# Tuning a nanobody against a DUF1566 domain

The target is a DUF1566 domain-containing protein from Comamonadaceae, possibly just one domain of it: MKVHPNTLPAVLPAFGSVIAGQGGMLAAILRGPIVDGIEQPPFALLVSDATEGEFEDIAWGEYGKDVPGTSSRTDGKANTEAMALTNCPAALRVRELVIDGHSDWYLPSLGELNSAAANVPELFSTEDYYWTSTQHSRLTAFVQDFEDGNSTWGDKGGERRVRAFRRTPLDALTT

The starting binder is a nanobody of 112 residues: EVQLVESGGGLVQAGGSLRLSCVASGIPSLSDFMAWYRQPPGNERDWVATIDKKQNNYADSVKGRFTVSRDNAKNTLYLQMNSLEPEDTATYYCWDPQYEIWGQGTLVTVSS

The predicted pose of the binder on its target:
Amino acid sequence: MKVHPNTLPAVLPAFGSVIAGQGGMLAAILRGPIVDGIEQPPFALLVSDATEGEFEDIAWGEYGKDVPGTSSRTDGKANTEAMALTNCPAALRVRELVIDGHSDWYLPSLGELNSAAANVPELFSTEDYYWTSTQHSRLTAFVQDFEDGNSTWGDKGGERRVRAFRRTPLDALTT
Amino acid sequence: EVQLVESGGGLVQAGGSLRLSCVASGIPSLSDFMAWYRQPPGNERDWVATIDKKQNNYADSVKGRFTVSRDNAKNTLYLQMNSLEPEDTATYYCWDPQYEIWGQGTLVTVSS
Repeated sequence: MKVHPNTLPAVLPAFGSVIAGQGGMLAAILRGPIVDGIEQPPFALLVSDATEGEFEDIAWGEYGKDVPGTSSRTDGKANTEAMALTNCPAALRVRELVIDGHSDWYLPSLGELNSAAANVPELFSTEDYYWTSTQHSRLTAFVQDFEDGNSTWGDKGGERRVRAFRRTPLDALTT
Repeated sequence: EVQLVESGGGLVQAGGSLRLSCVASGIPSLSDFMAWYRQPPGNERDWVATIDKKQNNYADSVKGRFTVSRDNAKNTLYLQMNSLEPEDTATYYCWDPQYEIWGQGTLVTVSS
């Protein structure tokens, strides 16, 4: 069956399944952004395997420092890029990754990590909070708890887990 | 009304210890995320320590000397401060981001 750019495939892989050649597992299907009044195609959100793409004891950024351009609750790629410009450790750590030949890994936004918590919570540790790329204030950024599924804030200088994500077009999900 | 009241501040000599308390009232239990901040004279508030469900975190300047803890039965957050230095002189505040409230602060003065 032929998949149109703005529709979902007739058959989707299971959430949590490895997507061959894409470096990770299917975490979510998200709507494309609205650009000039036109909704872009939906995309697949992929989570890296923990052995290659999860790191402990990482600070979000420098304590007390506002990082412009990181307020998006839905665009972790843009947030991560802005974090990297100011050398935020959480962004730098995931940005250096190459997995399955892909180098476009980023720190998920609040909304992106919420989607993973809804679909694939079993892929994450319950021992620590995970950083999102979404700044809450000069002092704090959003974190995701996989024990209870809630989101809250963490002090940016506090060390927490990070997990790398990437996006891929839906046609990369075909079997 | 949710209120935070700090106590335990005072004058102490360098190398000494103090234990600060922050009592929360108007809520059935302390929020999961609580923090200590301090404001040195003439400066902005600086983060000191955070306690949450998973872990405690400390500013580099206080690691190994300060310990944050809580007693949920007393709705009280504590800050144990050891090996105090003159640079620790500040008004200390507890912060509850869930209710977006600060306490009134307690002054700590460390003399040389």

Numbering runs sequentially along each chain and follows no antibody scheme.

The site combines strands and loops. Target Trp153, Gly154 and Asp155 form a stretch of strand facing the binder's CDR1 and CDR3. The binder's CDR2 meets target Tyr129, Arg160 and an acidic patch that includes Asp128, Asp145, Glu147 and Asp148, while its framework rests on target Tyr63.

Every structure here, and every gain, loss or tie, is a computational estimate rather than a measurement. Each candidate is built on and compared with the best design so far, which we call the reference.

## 1. Proline 97 to isoleucine

Binder Pro97, in CDR3, lies against target Trp153. Our calculations indicate that swapping it for isoleucine strongly favors complex formation.

Ile97 sits on target Gly154 and Asp155. Binder Phe33 picks up target Tyr129, Thr152 and Arg160, although binder Trp47 lets go of Asp155. Glycine leaves the strand's backbone exposed, and a branched hydrocarbon probably covers it better than proline does. This candidate becomes the reference.

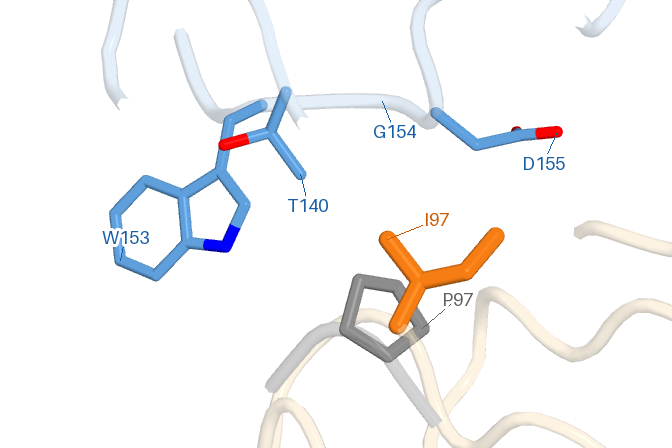
Proline 97 (gray, overlaid on the new pose) to isoleucine (orange), with target Thr140, Trp153, Gly154 and Asp155 in blue. In every panel, a dashed line is a polar contact in that particular model; some don't hold up in repeat predictions, and the text doesn't count them.

## 2. Aspartate 52 to methionine

Binder Asp52, in CDR2, touches target Tyr129 and forms a salt bridge with Arg160, but also sits near the like charge of Asp128. Introduced into the binder, methionine gives a lower predicted affinity.

Met52 keeps only Tyr129, and binder Phe33 also loses touch with Arg160. The salt bridge seems to be worth more than relief from the repulsion, so Asp52 stays.

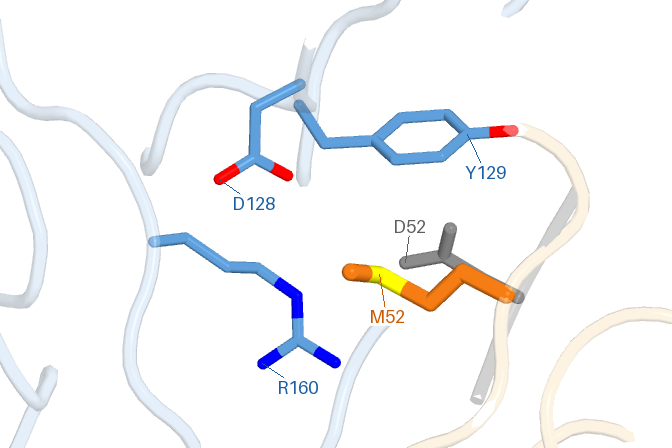
Aspartate 52 to methionine, beside target Asp128, Tyr129 and Arg160.

## 3. Lysine 53 to tyrosine

In the current reference, Lys53 of the binder's CDR2 only grazes target Tyr129. Think of tyrosine here as a predicted downgrade to binding.

The ring makes no better contact, so the contacts alone don't explain the drop. Removing a positive charge near the acidic patch is a plausible cause. The swap is discarded.

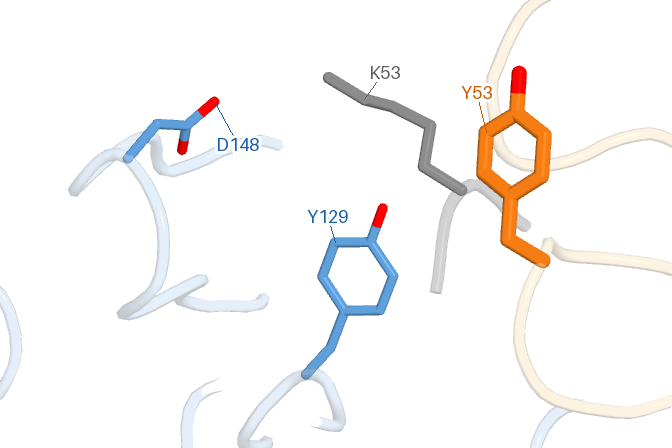
Lysine 53 to tyrosine, with target Tyr129 and Asp148.

## 4. Glutamine 98 to asparagine

Binder Gln98, in CDR3, hydrogen-bonds to target Thr152 and the backbone of Trp153. Under the swap to asparagine, computed affinity goes up.

Asn98 makes the same bonds. Elsewhere, binder Trp47 regains its bond to target Asp155 and binder Lys53 pairs with target Asp145 and Asp148, while binder Gln55 loses a bond to target Asp128. The shorter amide may let the surfaces settle together more snugly, with less flexibility to give up. This is the new reference.

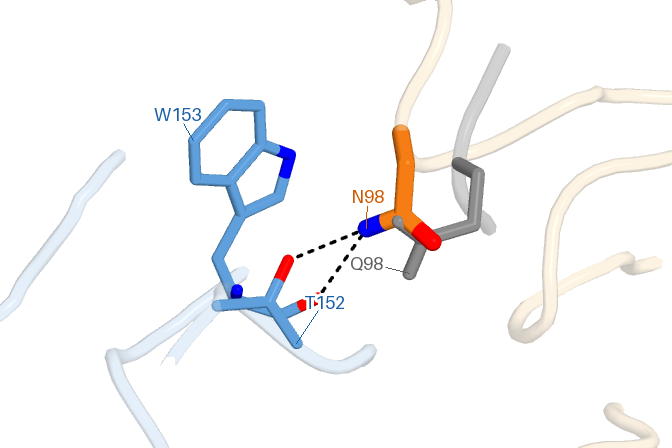
Glutamine 98 to asparagine, with target Thr152 and Trp153.

## 5. Lysine 54 to arginine

Binder Lys54, in CDR2, runs along target Glu127, Asp128 and Tyr129, bonds to the Thr126 backbone, and forms salt bridges with Asp145 and Glu147. Here is the call for arginine: predicted binding is sharply down.

Arg54 retains all those interactions and adds packing against Glu147, so the contacts offer no explanation. Perhaps a site that suits a compact ammonium group takes the broad guanidinium only with strain. Lys54 stays.

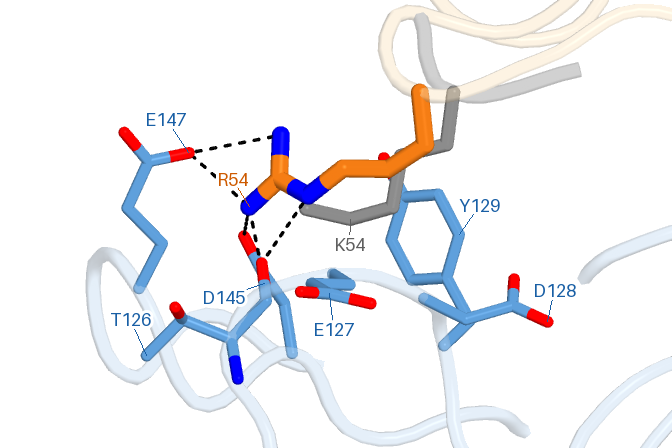
Lysine 54 to arginine, among target Thr126 through Tyr129, Asp145 and Glu147.

## 6. Lysine 53 to arginine

Binder Lys53 now leans on target Tyr129 and pairs with Asp145 and Asp148. Our calculations indicate that arginine is roughly neutral toward complex formation.

Arg53 keeps the salt bridges without the Tyr129 contact, and binder Gln55 recovers its bond to target Asp128. At this position, charge appears to matter more than shape. The reference keeps its lysine.

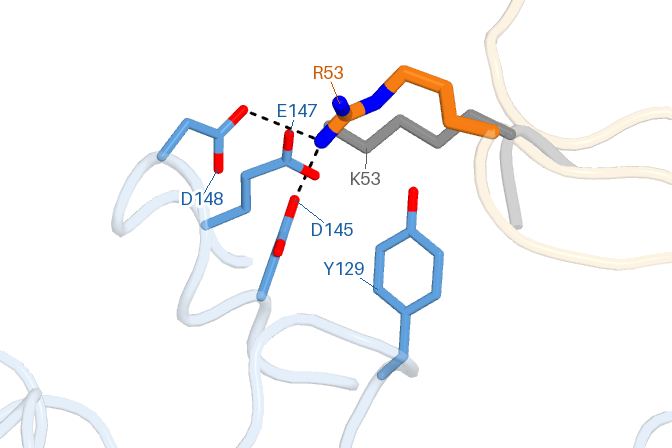
Lysine 53 to arginine, with target Tyr129, Asp145, Glu147 and Asp148.

## 7. Phenylalanine 33 to tyrosine, lysine 54 to arginine, asparagine 98 to aspartate

Binder Phe33, in CDR1, nestles among target Tyr129, Val143, Thr152, Gly154 and Arg160. Binder Lys54 reaches into the acidic patch, and binder Asn98 bonds to target Thr152 and Trp153. Introduced together, the three swaps severely compromise predicted affinity.

The complex cannot be modelled reliably, so there are no new contacts to interpret. Arg54 is already costly alone, but this candidate cannot tell us what the other swaps add. None is carried forward.

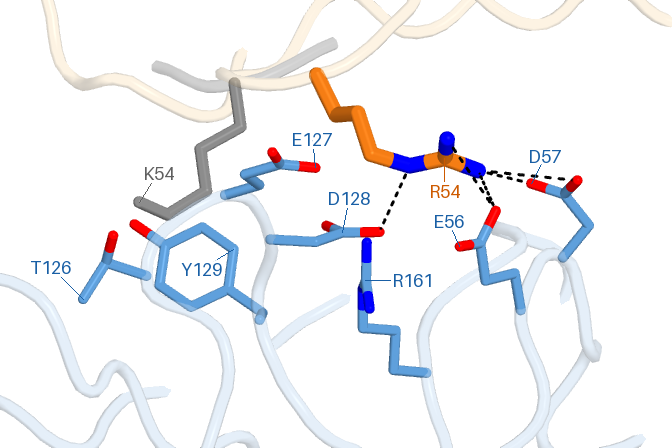
Lysine 54 to arginine within the triple swap, with target residues including Asp57 and Thr126 through Tyr129.

## 8. Asparagine 98 to methionine

The amide of binder Asn98 holds target Thr152 and the Trp153 backbone. Think of methionine as a downgrade to modelled binding.

Met98 merely brushes those residues. Among other shifts, binder Phe33 loses target Val143, and binder Trp47 loses target Tyr63 and Asp155. The likely problem is that a thioether cannot replace the amide's hydrogen bonds. The reference stands.

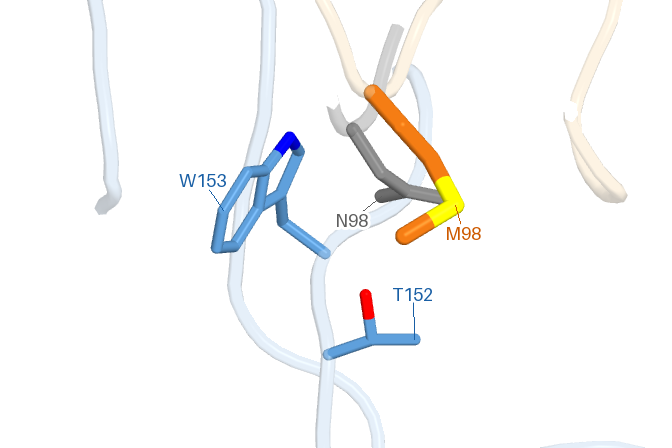
Asparagine 98 to methionine, next to target Thr152 and Trp153.

## 9. Lysine 53 to histidine

We return to binder Lys53, with its contact to target Tyr129 and its bridges to Asp145 and Asp148. With histidine in its place, expected affinity goes down.

His53 both touches and hydrogen-bonds to Tyr129, but the salt bridges are gone, and binder Glu100 comes away from target Trp153. Histidine is mostly uncharged at neutral pH, which again points to a need for positive charge. Lysine remains.

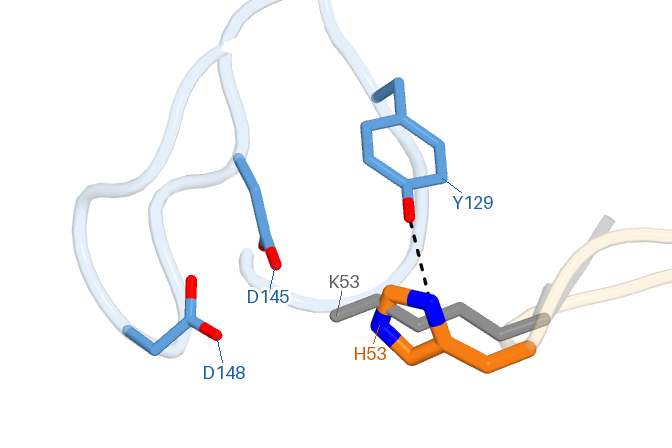
Lysine 53 to histidine, with target Tyr129, Asp145 and Asp148.

## 10. Phenylalanine 33 to tyrosine

This swap, now on its own, adds a hydroxyl to the binder ring enclosed by target Tyr129, Val143, Thr152, Gly154 and Arg160. The call: computed binding is far down.

Tyr33 lies instead on target Trp153, Gly154 and Asp155, bonding to the Asp155 backbone and to Arg160. Binder Ile97 loses its backbone bond to Trp153. The hydroxyl probably pushes the ring out of its hydrophobic seat, at a cost the new bonds do not repay. Phe33 is retained.

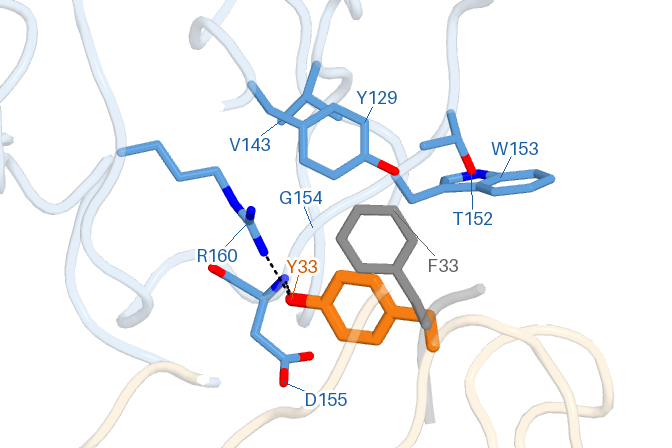
Phenylalanine 33 to tyrosine, amid target Tyr129, Val143, Thr152 through Asp155 and Arg160.

## 11. Lysine 53 to proline

The long side chain of binder Lys53 passes target Tyr129 to reach Asp145 and Asp148. Our calculations indicate that proline disfavors complex formation.

Pro53 still touches Tyr129 but cannot pair with the acids, and binder Ile97 loses its backbone bond to target Trp153. Proline may constrain CDR2, though lost charge is the simpler reading, since it also fits tyrosine and histidine. The reference is unchanged.

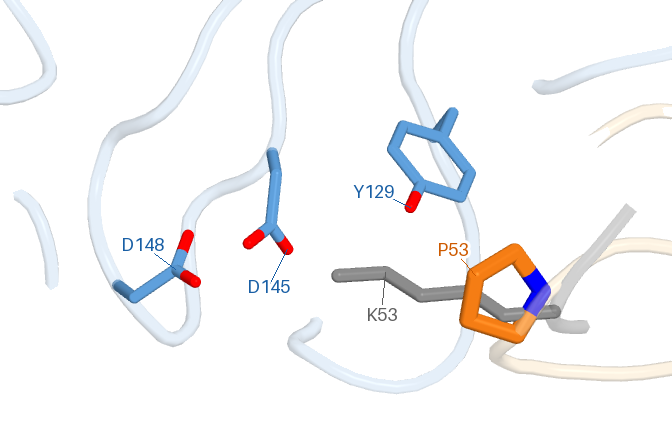
Lysine 53 to proline, with target Tyr129, Asp145 and Asp148.

## 12. Aspartate 32 to tryptophan

Binder Asp32, in CDR1, makes only glancing contact with target Tyr129. Putting tryptophan here gives a much weaker predicted affinity.

Trp32 does settle against Tyr129, but its neighbor Phe33 loses target Val143 and Thr152, and binder Trp47 loses its bond to target Asp155. The bulky indole seems to gain its contact by unseating Phe33. The swap is dropped.

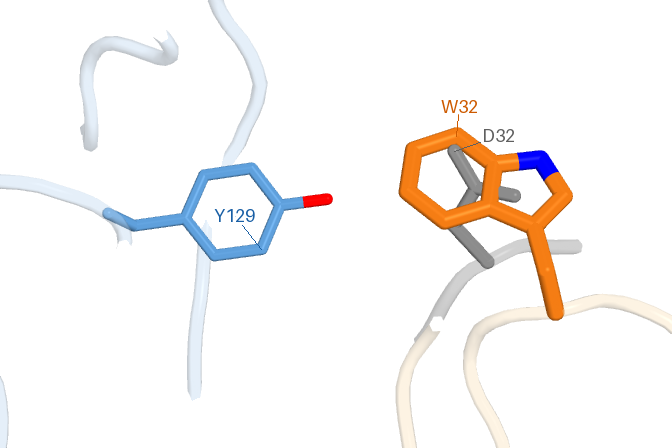
Aspartate 32 to tryptophan, beside target Tyr129.

## 13. Phenylalanine 33 to histidine

This candidate puts a smaller, polar ring where binder Phe33 meets target Tyr129, Val143, Thr152, Gly154 and Arg160. Think of it as a major downgrade to predicted binding.

His33 trades that packing for a hydrogen bond to the target's Trp153 backbone, while binder Ile97 loses its own bond to Trp153. Taken with the tyrosine result, this suggests that the position needs a nonpolar side chain and that aromaticity is not enough. Phe33 stays.

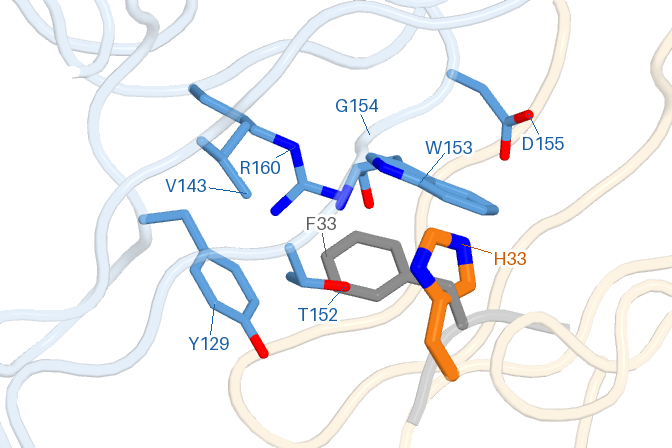
Phenylalanine 33 to histidine, amid target Tyr129, Val143, Thr152 through Asp155 and Arg160.

## 14. Asparagine 98 to glutamate

Binder Asn98 can both donate and accept hydrogen bonds where it meets target Thr152 and the Trp153 backbone. Under the swap to glutamate, modelled affinity falls.

Glu98 loses those bonds and scarcely reaches Trp153, while binder Phe33 slips off target Val143. A longer, charged side chain with no donor is probably a poor match for this strand. Asn98 is kept.

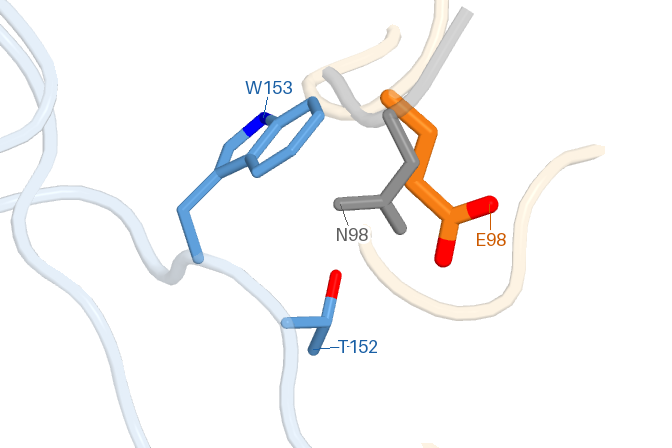
Asparagine 98 to glutamate, with target Thr152 and Trp153.

## 15. Proline 28 to aspartate, glutamine 55 to arginine, asparagine 57 to serine

Binder Pro28, in CDR1, has no persistent contact with the target. In CDR2, binder Gln55 bonds to the backbone of target Glu159, and binder Asn57 rests on target Gly158. Here is the call for the three together: predicted binding is up.

Arg55 keeps the backbone bond and adds salt bridges to target Asp57 and Asp128. Binder Asp28 finds no regular partner, and Ser57 just skims target Glu159. Binder Trp47 moves from target Tyr63 and Asp155 to Gly158 and Glu159, while binder Arg45 takes up Tyr63. The added charge pairing is the most tempting explanation, but no candidate isolates it. All three swaps are kept.

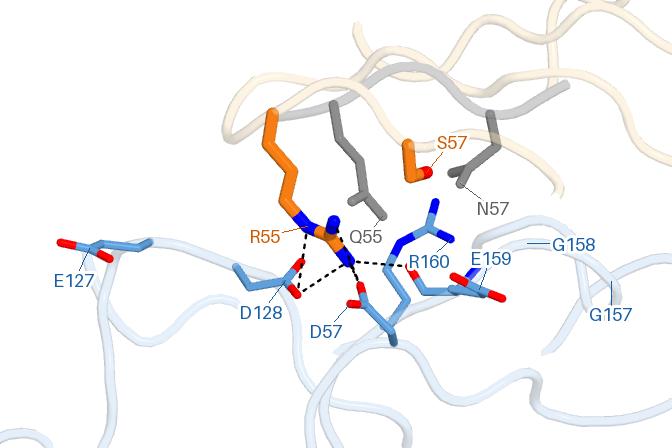
Glutamine 55 to arginine and asparagine 57 to serine, with target Asp57, Glu127, Asp128 and Gly157 through Arg160.

## The final design

The best design overall is candidate 15: EVQLVESGGGLVQAGGSLRLSCVASGIDSLSDFMAWYRQPPGNERDWVATIDKKRNSYADSVKGRFTVSRDNAKNTLYLQMNSLEPEDTATYYCWDINYEIWGQGTLVTVSS

It carries Asp28, Arg55, Ser57, Ile97 and Asn98. It is predicted to bind far better than the starting nanobody, and its interface is modelled with confidence.

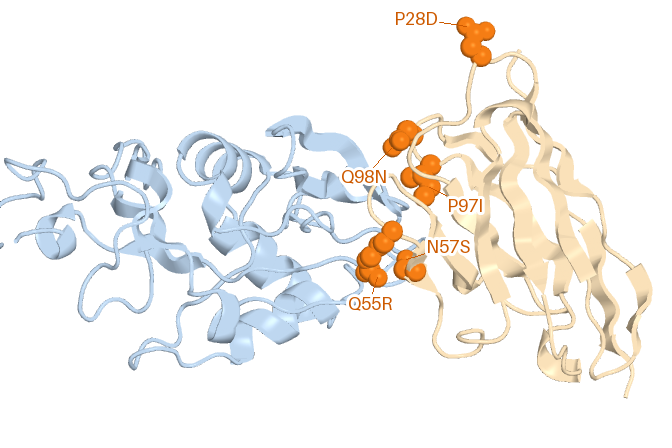
The final complex, with the target in pale blue, the binder in pale orange and the side chains that differ from the start as orange spheres.

## What this target wants

Along the target strand from Thr152 to Asp155, the predictions favor close nonpolar packing beside well-placed hydrogen bonds. On the binder, that means phenylalanine at 33, isoleucine at 97 and a short neutral amide at 98. Binder Tyr37, Trp47, Thr50 and Trp95 supply surrounding contacts, though none is varied here.

At the acidic patch, the predictions favor a positively charged CDR2. Binder position 54 prefers lysine to arginine, while 53 accepts either. Arginine at 55 fits the pattern, but its support comes only from a combined swap. The exception is binder Asp52, whose negative charge answers target Arg160.

The calculations argue against polar rings at binder position 33, tryptophan at 32, removing the charge at 52 or 53, and giving up the amide at 98. Several of those swaps make a new contact and still lower predicted affinity, so weigh each added contact against what it displaces.